Binder replacements against type III pantothenate kinase

The target is type III pantothenate kinase from a candidate division WOR-3 bacterium.

Target sequence: MNSLACDIGNSFVKFGFFRNNNLIIVMPVATQDLKENKSYLFFLDKVKRVIISSVVKEVKNYLIKEFKKNKEIEIYNLSDLELDLDISLYEKNKLGEDRIAACYYVYKFYKKNGIVVDLGSGTTISCVKKDGIFLGGLILPGIFTSYYFLNRIKDIMKEDFVFHKEINYLARSPKEGVREGIKFFVFEGLNYLLKCYKKSLGKDFKIFLTGGLSFLFYRHLKGIDYFEPYLTLKGLNLLLNNI

Starting minibinder: MSEEEIELLKEFNKLVKEFLRRYKVTKEKVKEYKKEIVENAPDDASEIELLINVKSYILFQYYIKTKRR

The two are predicted to dock like this:
Amino acid sequence: MNSLACDIGNSFVKFGFFRNNNLIIVMPVATQDLKENKSYLFFLDKVKRVIISSVVKEVKNYLIKEFKKNKEIEIYNLSDLELDLDISLYEKNKLGEDRIAACYYVYKFYKKNGIVVDLGSGTTISCVKKDGIFLGGLILPGIFTSYYFLNRIKDIMKEDFVFHKEINYLARSPKEGVREGIKFFVFEGLNYLLKCYKKSLGKDFKIFLTGGLSFLFYRHLKGIDYFEPYLTLKGLNLLLNNI
Amino acid sequence: MSEEEIELLKEFNKLVKEFLRRYKVTKEKVKEYKKEIVENAPDDASEIELLINVKSYILFQYYIKTKRR
Repeated sequence: MNSLACDIGNSFVKFGFFRNNNLIIVMPVATQDLKENKSYLFFLDKVKRVIISSVVKEVKNYLIKEFKKNKEIEIYNLSDLELDLDISLYEKNKLGEDRIAACYYVYKFYKKNGIVVDLGSGTTISCVKKDGIFLGGLILPGIFTSYYFLNRIKDIMKEDFVFHKEINYLARSPKEGVREGIKFFVFEGLNYLLKCYKKSLGKDFKIFLTGGLSFLFYRHLKGIDYFEPYLTLKGLNLLLNNI
Repeated sequence: MSEEEIELLKEFNKLVKEFLRRYKVTKEKVKEYKKEIVENAPDDASEIELLINVKSYILFQYYIKTKRR
């Protein structure tokens, strides 16, 4: 059974192609470029079912129209599914579908108490109990949004943003200063917050690291129990299997 | 990995090559990005997982360099 999970974020759309519940292909596309970069067409004749998570309504509607061109594809929206994940503690209708899908996978597949750290355009921390209760979390500046903001102010970038293991605290150019400063703020801030979460919630809460840039951050974060860079996509595919 | 999965990945690899050409990413740069990912990833990350993430890193680098307005 071939399926496609679509994680539509403010900065990136991620397409996850699943074959027999195995994630085989991940294709990221910049959200703003989706109509011009039509690499998602690769999947149109290869899948039977599509499940969509979205925080951008216009992009969701565009993709639904594109996938409907193949009448054999069944299209599901996370928003239309009934979940046994209890999100009633969070402000009604305000929990991002990406966070729901990620926490659903922790709840149903891992069956663990989880602290989910998602390194996307913004950074989120989402806490879920193994009995299926979403506890809440934080929304933090992400590397992409911090860099985008500072680049507008400083107009400093024609070069790669490089994730070296070491942080140079005495950077000697504006470009290096922005790069190293963002790295420091994100890494040290997250490490401190994770200590706080472990103290508050207890040692039986496991830390899950996810997000498209998580491979570059793994060694800078302390106490990661599970490295799951595509947790939202896996959560979406798991939901699809339970329909 | 099944033979069907191998054929699918060969088809997808053509898309990846076109992607690299579109964004002017050299083979040397791909190797550089992969090395940085490997240096920062868990020791038990699979080769498949690492290769999947090189594309995400390429897009990240492209968009931070071109998205200024």

All structures and binding outcomes here are computed estimates, and none has been measured.

1. Problem: The binder's Glu4 forms a salt bridge with target Arg19, Pro42 rests on target Tyr218 and Phe227, and Lys67 meets target Tyr148. Could aspartate, arginine and leucine in their respective places tighten the predicted hold? Solution: No, the predicted hold is looser, and the starting design remains the running best. The shorter Asp4 hardly reaches Arg19, and binder Ala41 loses target Phe215, perhaps because proline's ring shapes that loop.

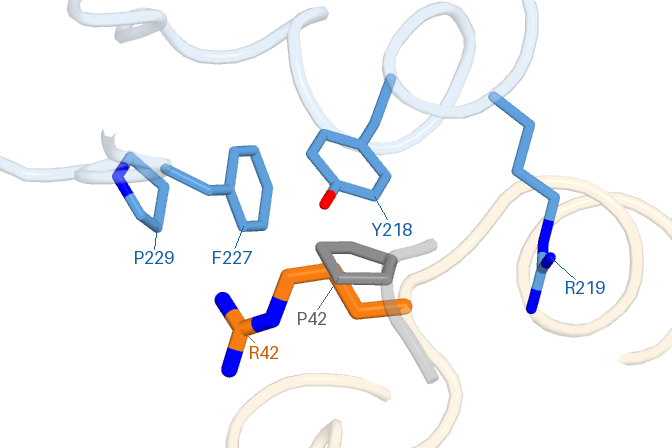
Arginine (new, orange) in place of Pro42 (old, gray), beside target Tyr218 and Phe227 (blue). Each close-up shows one of several predicted models, with close polar atoms joined by dashes; the text follows the consensus of the predictions, so the two can differ.

2. Problem: Binder Phe12, in the first helix, lies against target Ile25, Met27 and Phe42. In what direction, if any, would glutamine in its place move predicted binding? Solution: Predicted binding stays about level, and the running best stands. Glutamine only grazes target Ile24 and Ile25, but binder Lys55 gains a hydrogen bond to the backbone of target Val26, possibly compensating.

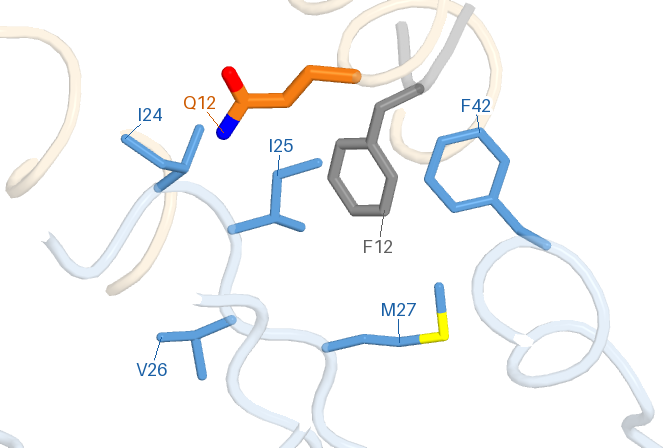
Glutamine in place of Phe12, near target Ile25, Met27 and Phe42.

3. Problem: Binder Tyr33 hydrogen-bonds to target Asp160, Asn40 bonds to target Phe163, Arg219 and His220, and Tyr63 touches target Phe12. What consequence do alanine, valine and asparagine in their respective places have? Solution: Predicted binding becomes much weaker, and the mutant is dropped. No reliable bound structure emerges, so the cause is uncertain, though alanine and valine cannot make side-chain hydrogen bonds.

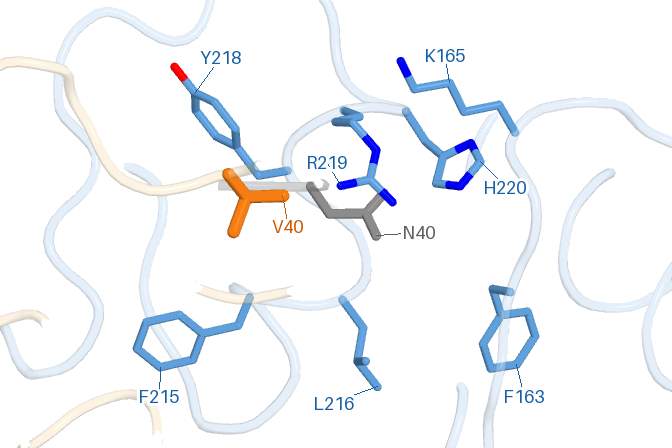
Valine in place of Asn40, near target Phe163, Arg219 and His220.

4. Problem: What would you expect from valine alone in place of binder Pro42, the loop residue on target Tyr218 and Phe227? Solution: It probably weakens binding and is not kept. Valine touches both rings, yet binder Ala41 again loses its backbone hydrogen bond and packing with target Phe215. Proline's restricted backbone may matter more than its hydrophobic surface.

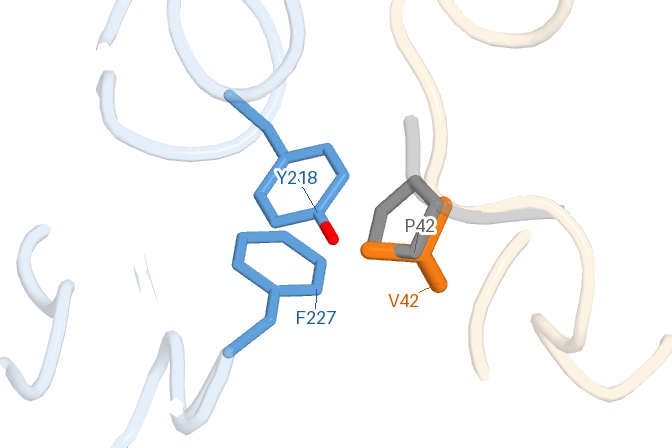
Valine in place of Pro42, beside target Tyr218 and Phe227.

5. Problem: Binder Glu36 contacts target Val162, Phe163 and Leu216, Glu49 touches target Phe215, and Phe60 sits among target Ile143, Phe144, Phe161, Phe163 and Leu213. Could glutamine, arginine and asparagine in their respective places tighten the modelled hold? Solution: No, the modelled hold loosens, and the running best stays. Gln36 loses Leu216, Arg49 only brushes Phe215, and Asn60 meets fewer hydrophobic residues. Any of these losses could be responsible.

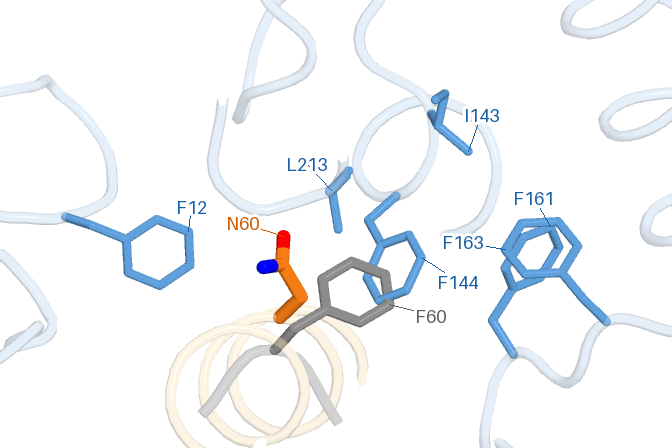
Asparagine in place of Phe60, near target Phe12, Phe144 and Leu213.

6. Problem: Binder Glu36 hydrogen-bonds to the backbone of target Phe163, Asp43 pairs with target Arg219, and Leu50 has no lasting target contact. Which way would proline, leucine and phenylalanine in their respective places move predicted binding? Solution: Sharply downward in the prediction, so the mutant is discarded. Its placement is too uncertain to read contacts from, but proline may disrupt the second helix, and leucine cannot form a salt bridge.

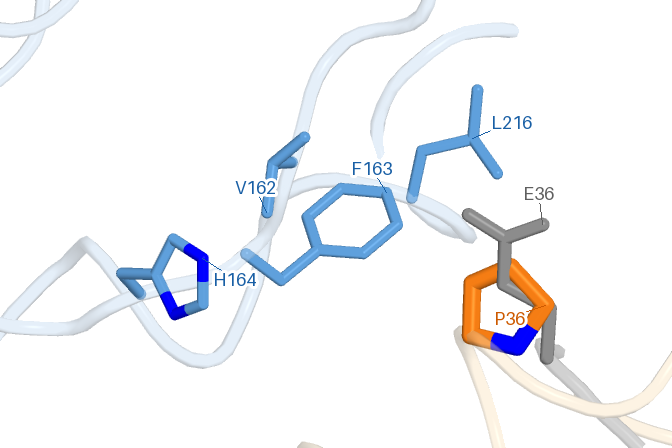
Proline in place of Glu36, near target Val162, Phe163 and Leu216.

7. Problem: Binder Gln61 contacts target Asp160 and Phe161, Lys67 rests on target Tyr148, and Arg69 just brushes it. What consequence do methionine, glycine and tyrosine in their respective places have? Solution: Predicted binding becomes stronger, making this the running best. The binder shifts: Met61 meets target Leu216, Gly67 hardly touches Tyr148, and Tyr69 lies on target Ser11 and Phe12. New hydrophobic packing may outweigh the bonds lost to Asp160, though no replacement can be credited alone.

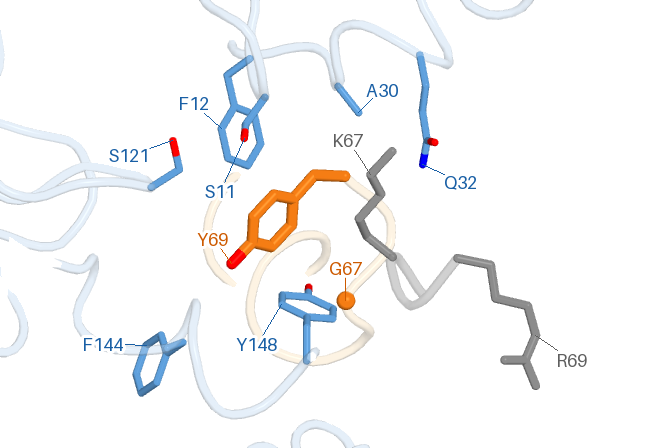
Tyrosine in place of Arg69 and glycine in place of Lys67, binders superimposed, near target Ser11, Phe12 and Tyr148.

8. Problem: Binder Glu5 contacts target Arg19 and Ile24, Pro42 rests on target Tyr218 and Phe227, and Tyr69 on target Ser11 and Phe12. What would you expect from tyrosine in place of both Glu5 and Pro42, with asparagine in place of Tyr69? Solution: Probably much weaker binding, so none is kept. Tyr5 has no charge to pair with Arg19, Tyr42 misses Tyr218, and Asn69 only skims target Gln32. The losses may add up.

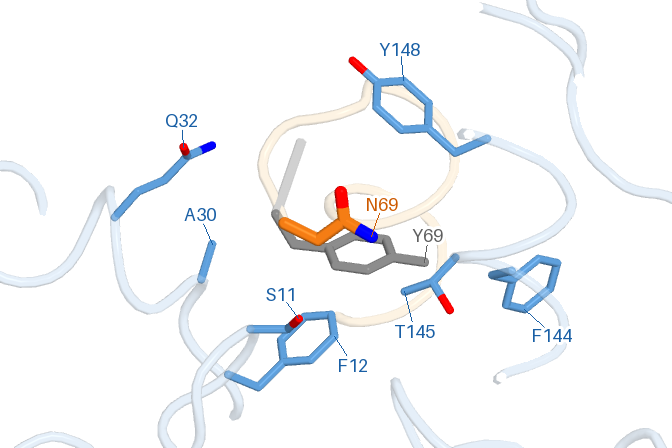
Asparagine in place of Tyr69, near target Ser11, Phe12 and Gln32.

9. Problem: Binder Phe12 touches target Ile25, Met27 and Phe42, Leu15 also meets target Phe42, and Phe19 grazes target Asn37. Could alanine, phenylalanine and leucine in their respective places tighten the predicted hold? Solution: No, the predicted hold slackens, and mutant 7 remains the running best. Ala12 keeps only Ile25, Phe15 spreads onto target Met27 and Ser39, and Leu19 settles against Asn37. These contacts do not clearly explain the decline.

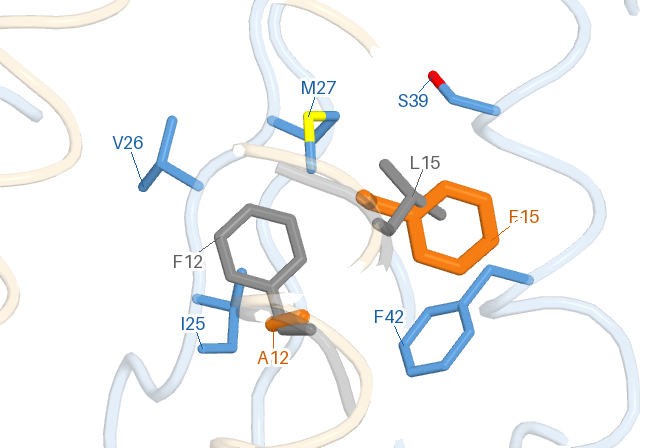
Alanine in place of Phe12 and phenylalanine in place of Leu15, near target Ile25, Met27 and Phe42.

10. Problem: Binder Glu39 hydrogen-bonds through its backbone to target Arg219. In what direction, if any, would alanine in its place move predicted binding? Solution: Predicted binding stays roughly put, and the replacement is not adopted. Alanine makes the same bond, presumably because it needs no particular side chain.

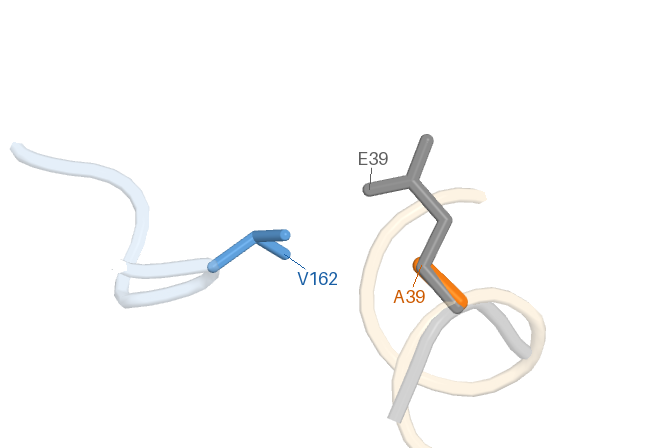
Alanine in place of Glu39, with target Val162.

11. Problem: Binder Lys55, in the third helix, has no steady target contact in the running best. What consequence does leucine in its place have? Solution: Computed binding becomes stronger, and this mutant becomes the running best. Leucine sits against target Pro28, whose nonpolar ring likely suits it better than a charged side chain. The binder also shifts, bringing its Phe19, Arg22 and Tyr23 onto target Met27, Asn37 and Asp33, respectively.

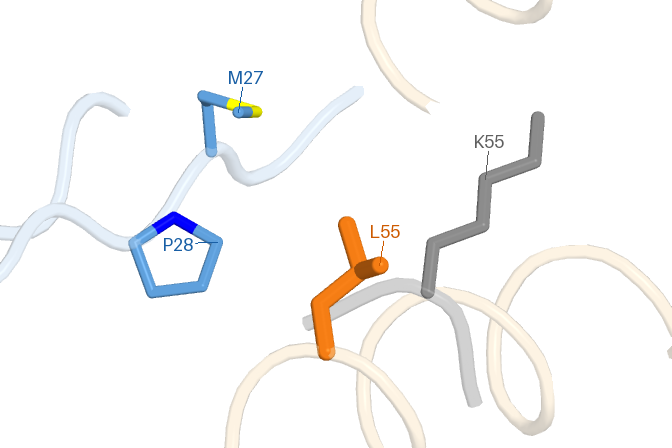
Leucine in place of Lys55, binders superimposed, beside target Met27 and Pro28.

12. Problem: Binder Glu5 now skims target Arg19 and Ile24, Tyr57 contacts target Phe161 and Leu216, and Phe60 touches target Phe12, Ser121, Phe144 and Leu213. What would you expect from aspartate, lysine and glutamate in their respective places? Solution: They probably strengthen binding and carry forward as the running best. Asp5 forms a salt bridge with Arg19, Lys57 keeps the hydrogen bond to Phe161's backbone and reaches Phe144, and Glu60 retains the three hydrophobic partners. The carbon stems of lysine and glutamate may stand in for the rings, but individual contributions are unresolved.

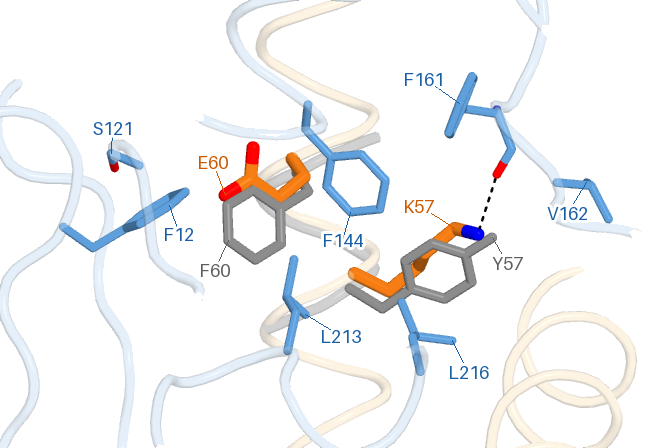
Glutamate in place of Phe60 and lysine in place of Tyr57, near target Phe144, Phe161 and Leu213.

13. Problem: Binder Ala41 contacts target Phe215 and Arg219, Pro42 rests on target Phe215, Tyr218 and Phe227, and Glu49 also touches Phe215. Could serine, lysine and glutamine in their respective places tighten the modelled hold? Solution: No, the modelled hold is looser, and the running best stands. Ser41 adds a hydrogen bond to Phe215 and Gln49 one to target Tyr230, but binder positions 42, 45 and 49 all leave Phe215. That lost packing may cost more than the bonds supply.

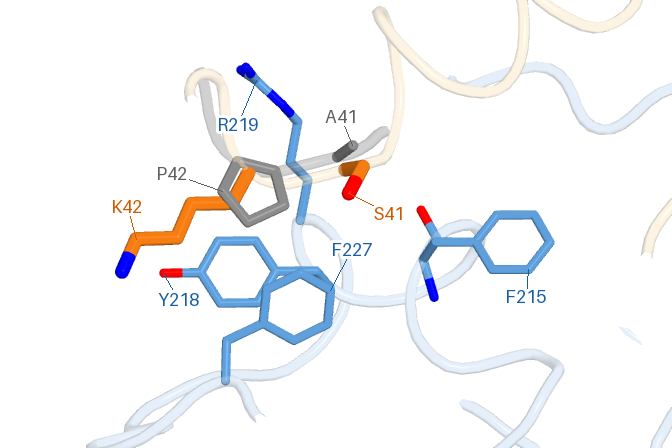
Serine in place of Ala41 and lysine in place of Pro42, near target Phe215, Tyr218 and Phe227.

14. Problem: Binder Pro42 touches target Phe215, Tyr218 and Phe227, Glu60 meets target Phe12, Phe144 and Leu213, and Met61 meets target Phe144, Asp160 and Phe161. Which way would valine, serine and phenylalanine in their respective places move predicted binding? Solution: Steeply downward in the prediction, so the mutant is set aside. Phe61 keeps methionine's partners, but Val42 loses Phe215 and little Ser60 reaches only Phe144. Reduced packing probably compounds the loss of proline.

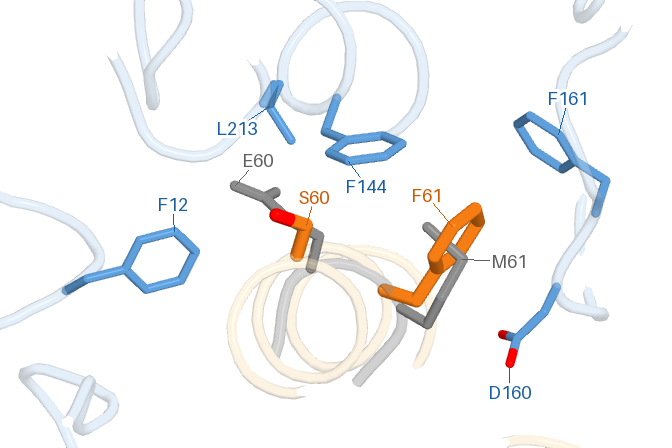
Phenylalanine in place of Met61 and serine in place of Glu60, near target Phe144, Asp160 and Phe161.

15. Problem: Binder Ala41 nestles against target Phe215 and makes backbone hydrogen bonds with it and target Arg219. What consequence does serine alone in its place have? Solution: Predicted binding becomes much weaker, and the running best stays. The binder shifts, and Ser41 keeps only the Arg219 bond. A hydroxyl may be awkward here, although serine retains Phe215 in mutant 13, so its effect seems to depend on its surroundings.

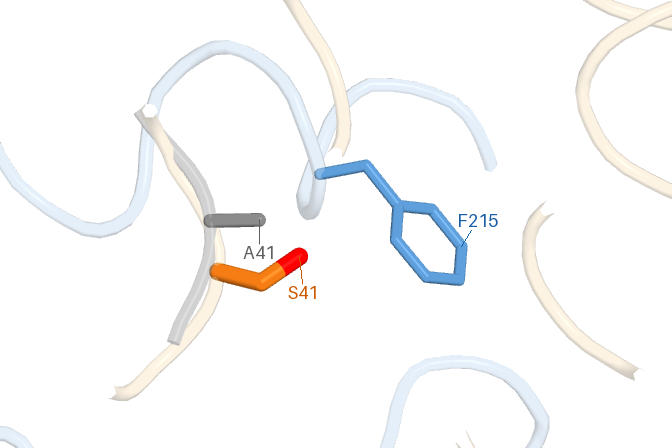
Serine in place of Ala41, beside target Phe215.

The overall best is mutant 12, which includes the replacements from mutants 7 and 11 and is predicted to bind far better than the starting design.

Final sequence: MSEEDIELLKEFNKLVKEFLRRYKVTKEKVKEYKKEIVENAPDDASEIELLINVLSKILEMYYIKTGRY

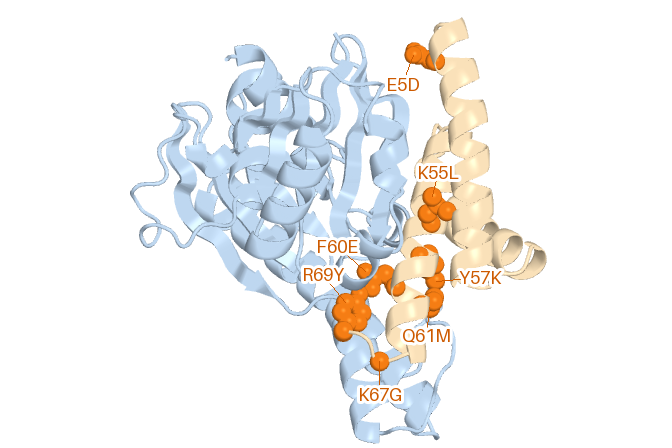
The final complex, target pale blue and binder pale orange, with side chains that differ from the start as orange spheres.

The predictions favor a binder loop with small Ala41 and rigid Pro42 against target Phe215, Tyr218 and Phe227, and leucine at binder position 55 against target Pro28. With support only from combined replacements, they also favor long side chains at binder positions 57, 60 and 61 around target Phe144, tyrosine at 69, and acids at 4 and 5 facing target Arg19. Binder Tyr33, Asn40 and Asp43 supply polar contacts that appear worth keeping, while positions 12 and 39 tolerate glutamine and alanine, respectively. The predictions argue against replacing Pro42 or putting serine at 41 and, less certainly, against shortening position 60 or placing proline in the second helix.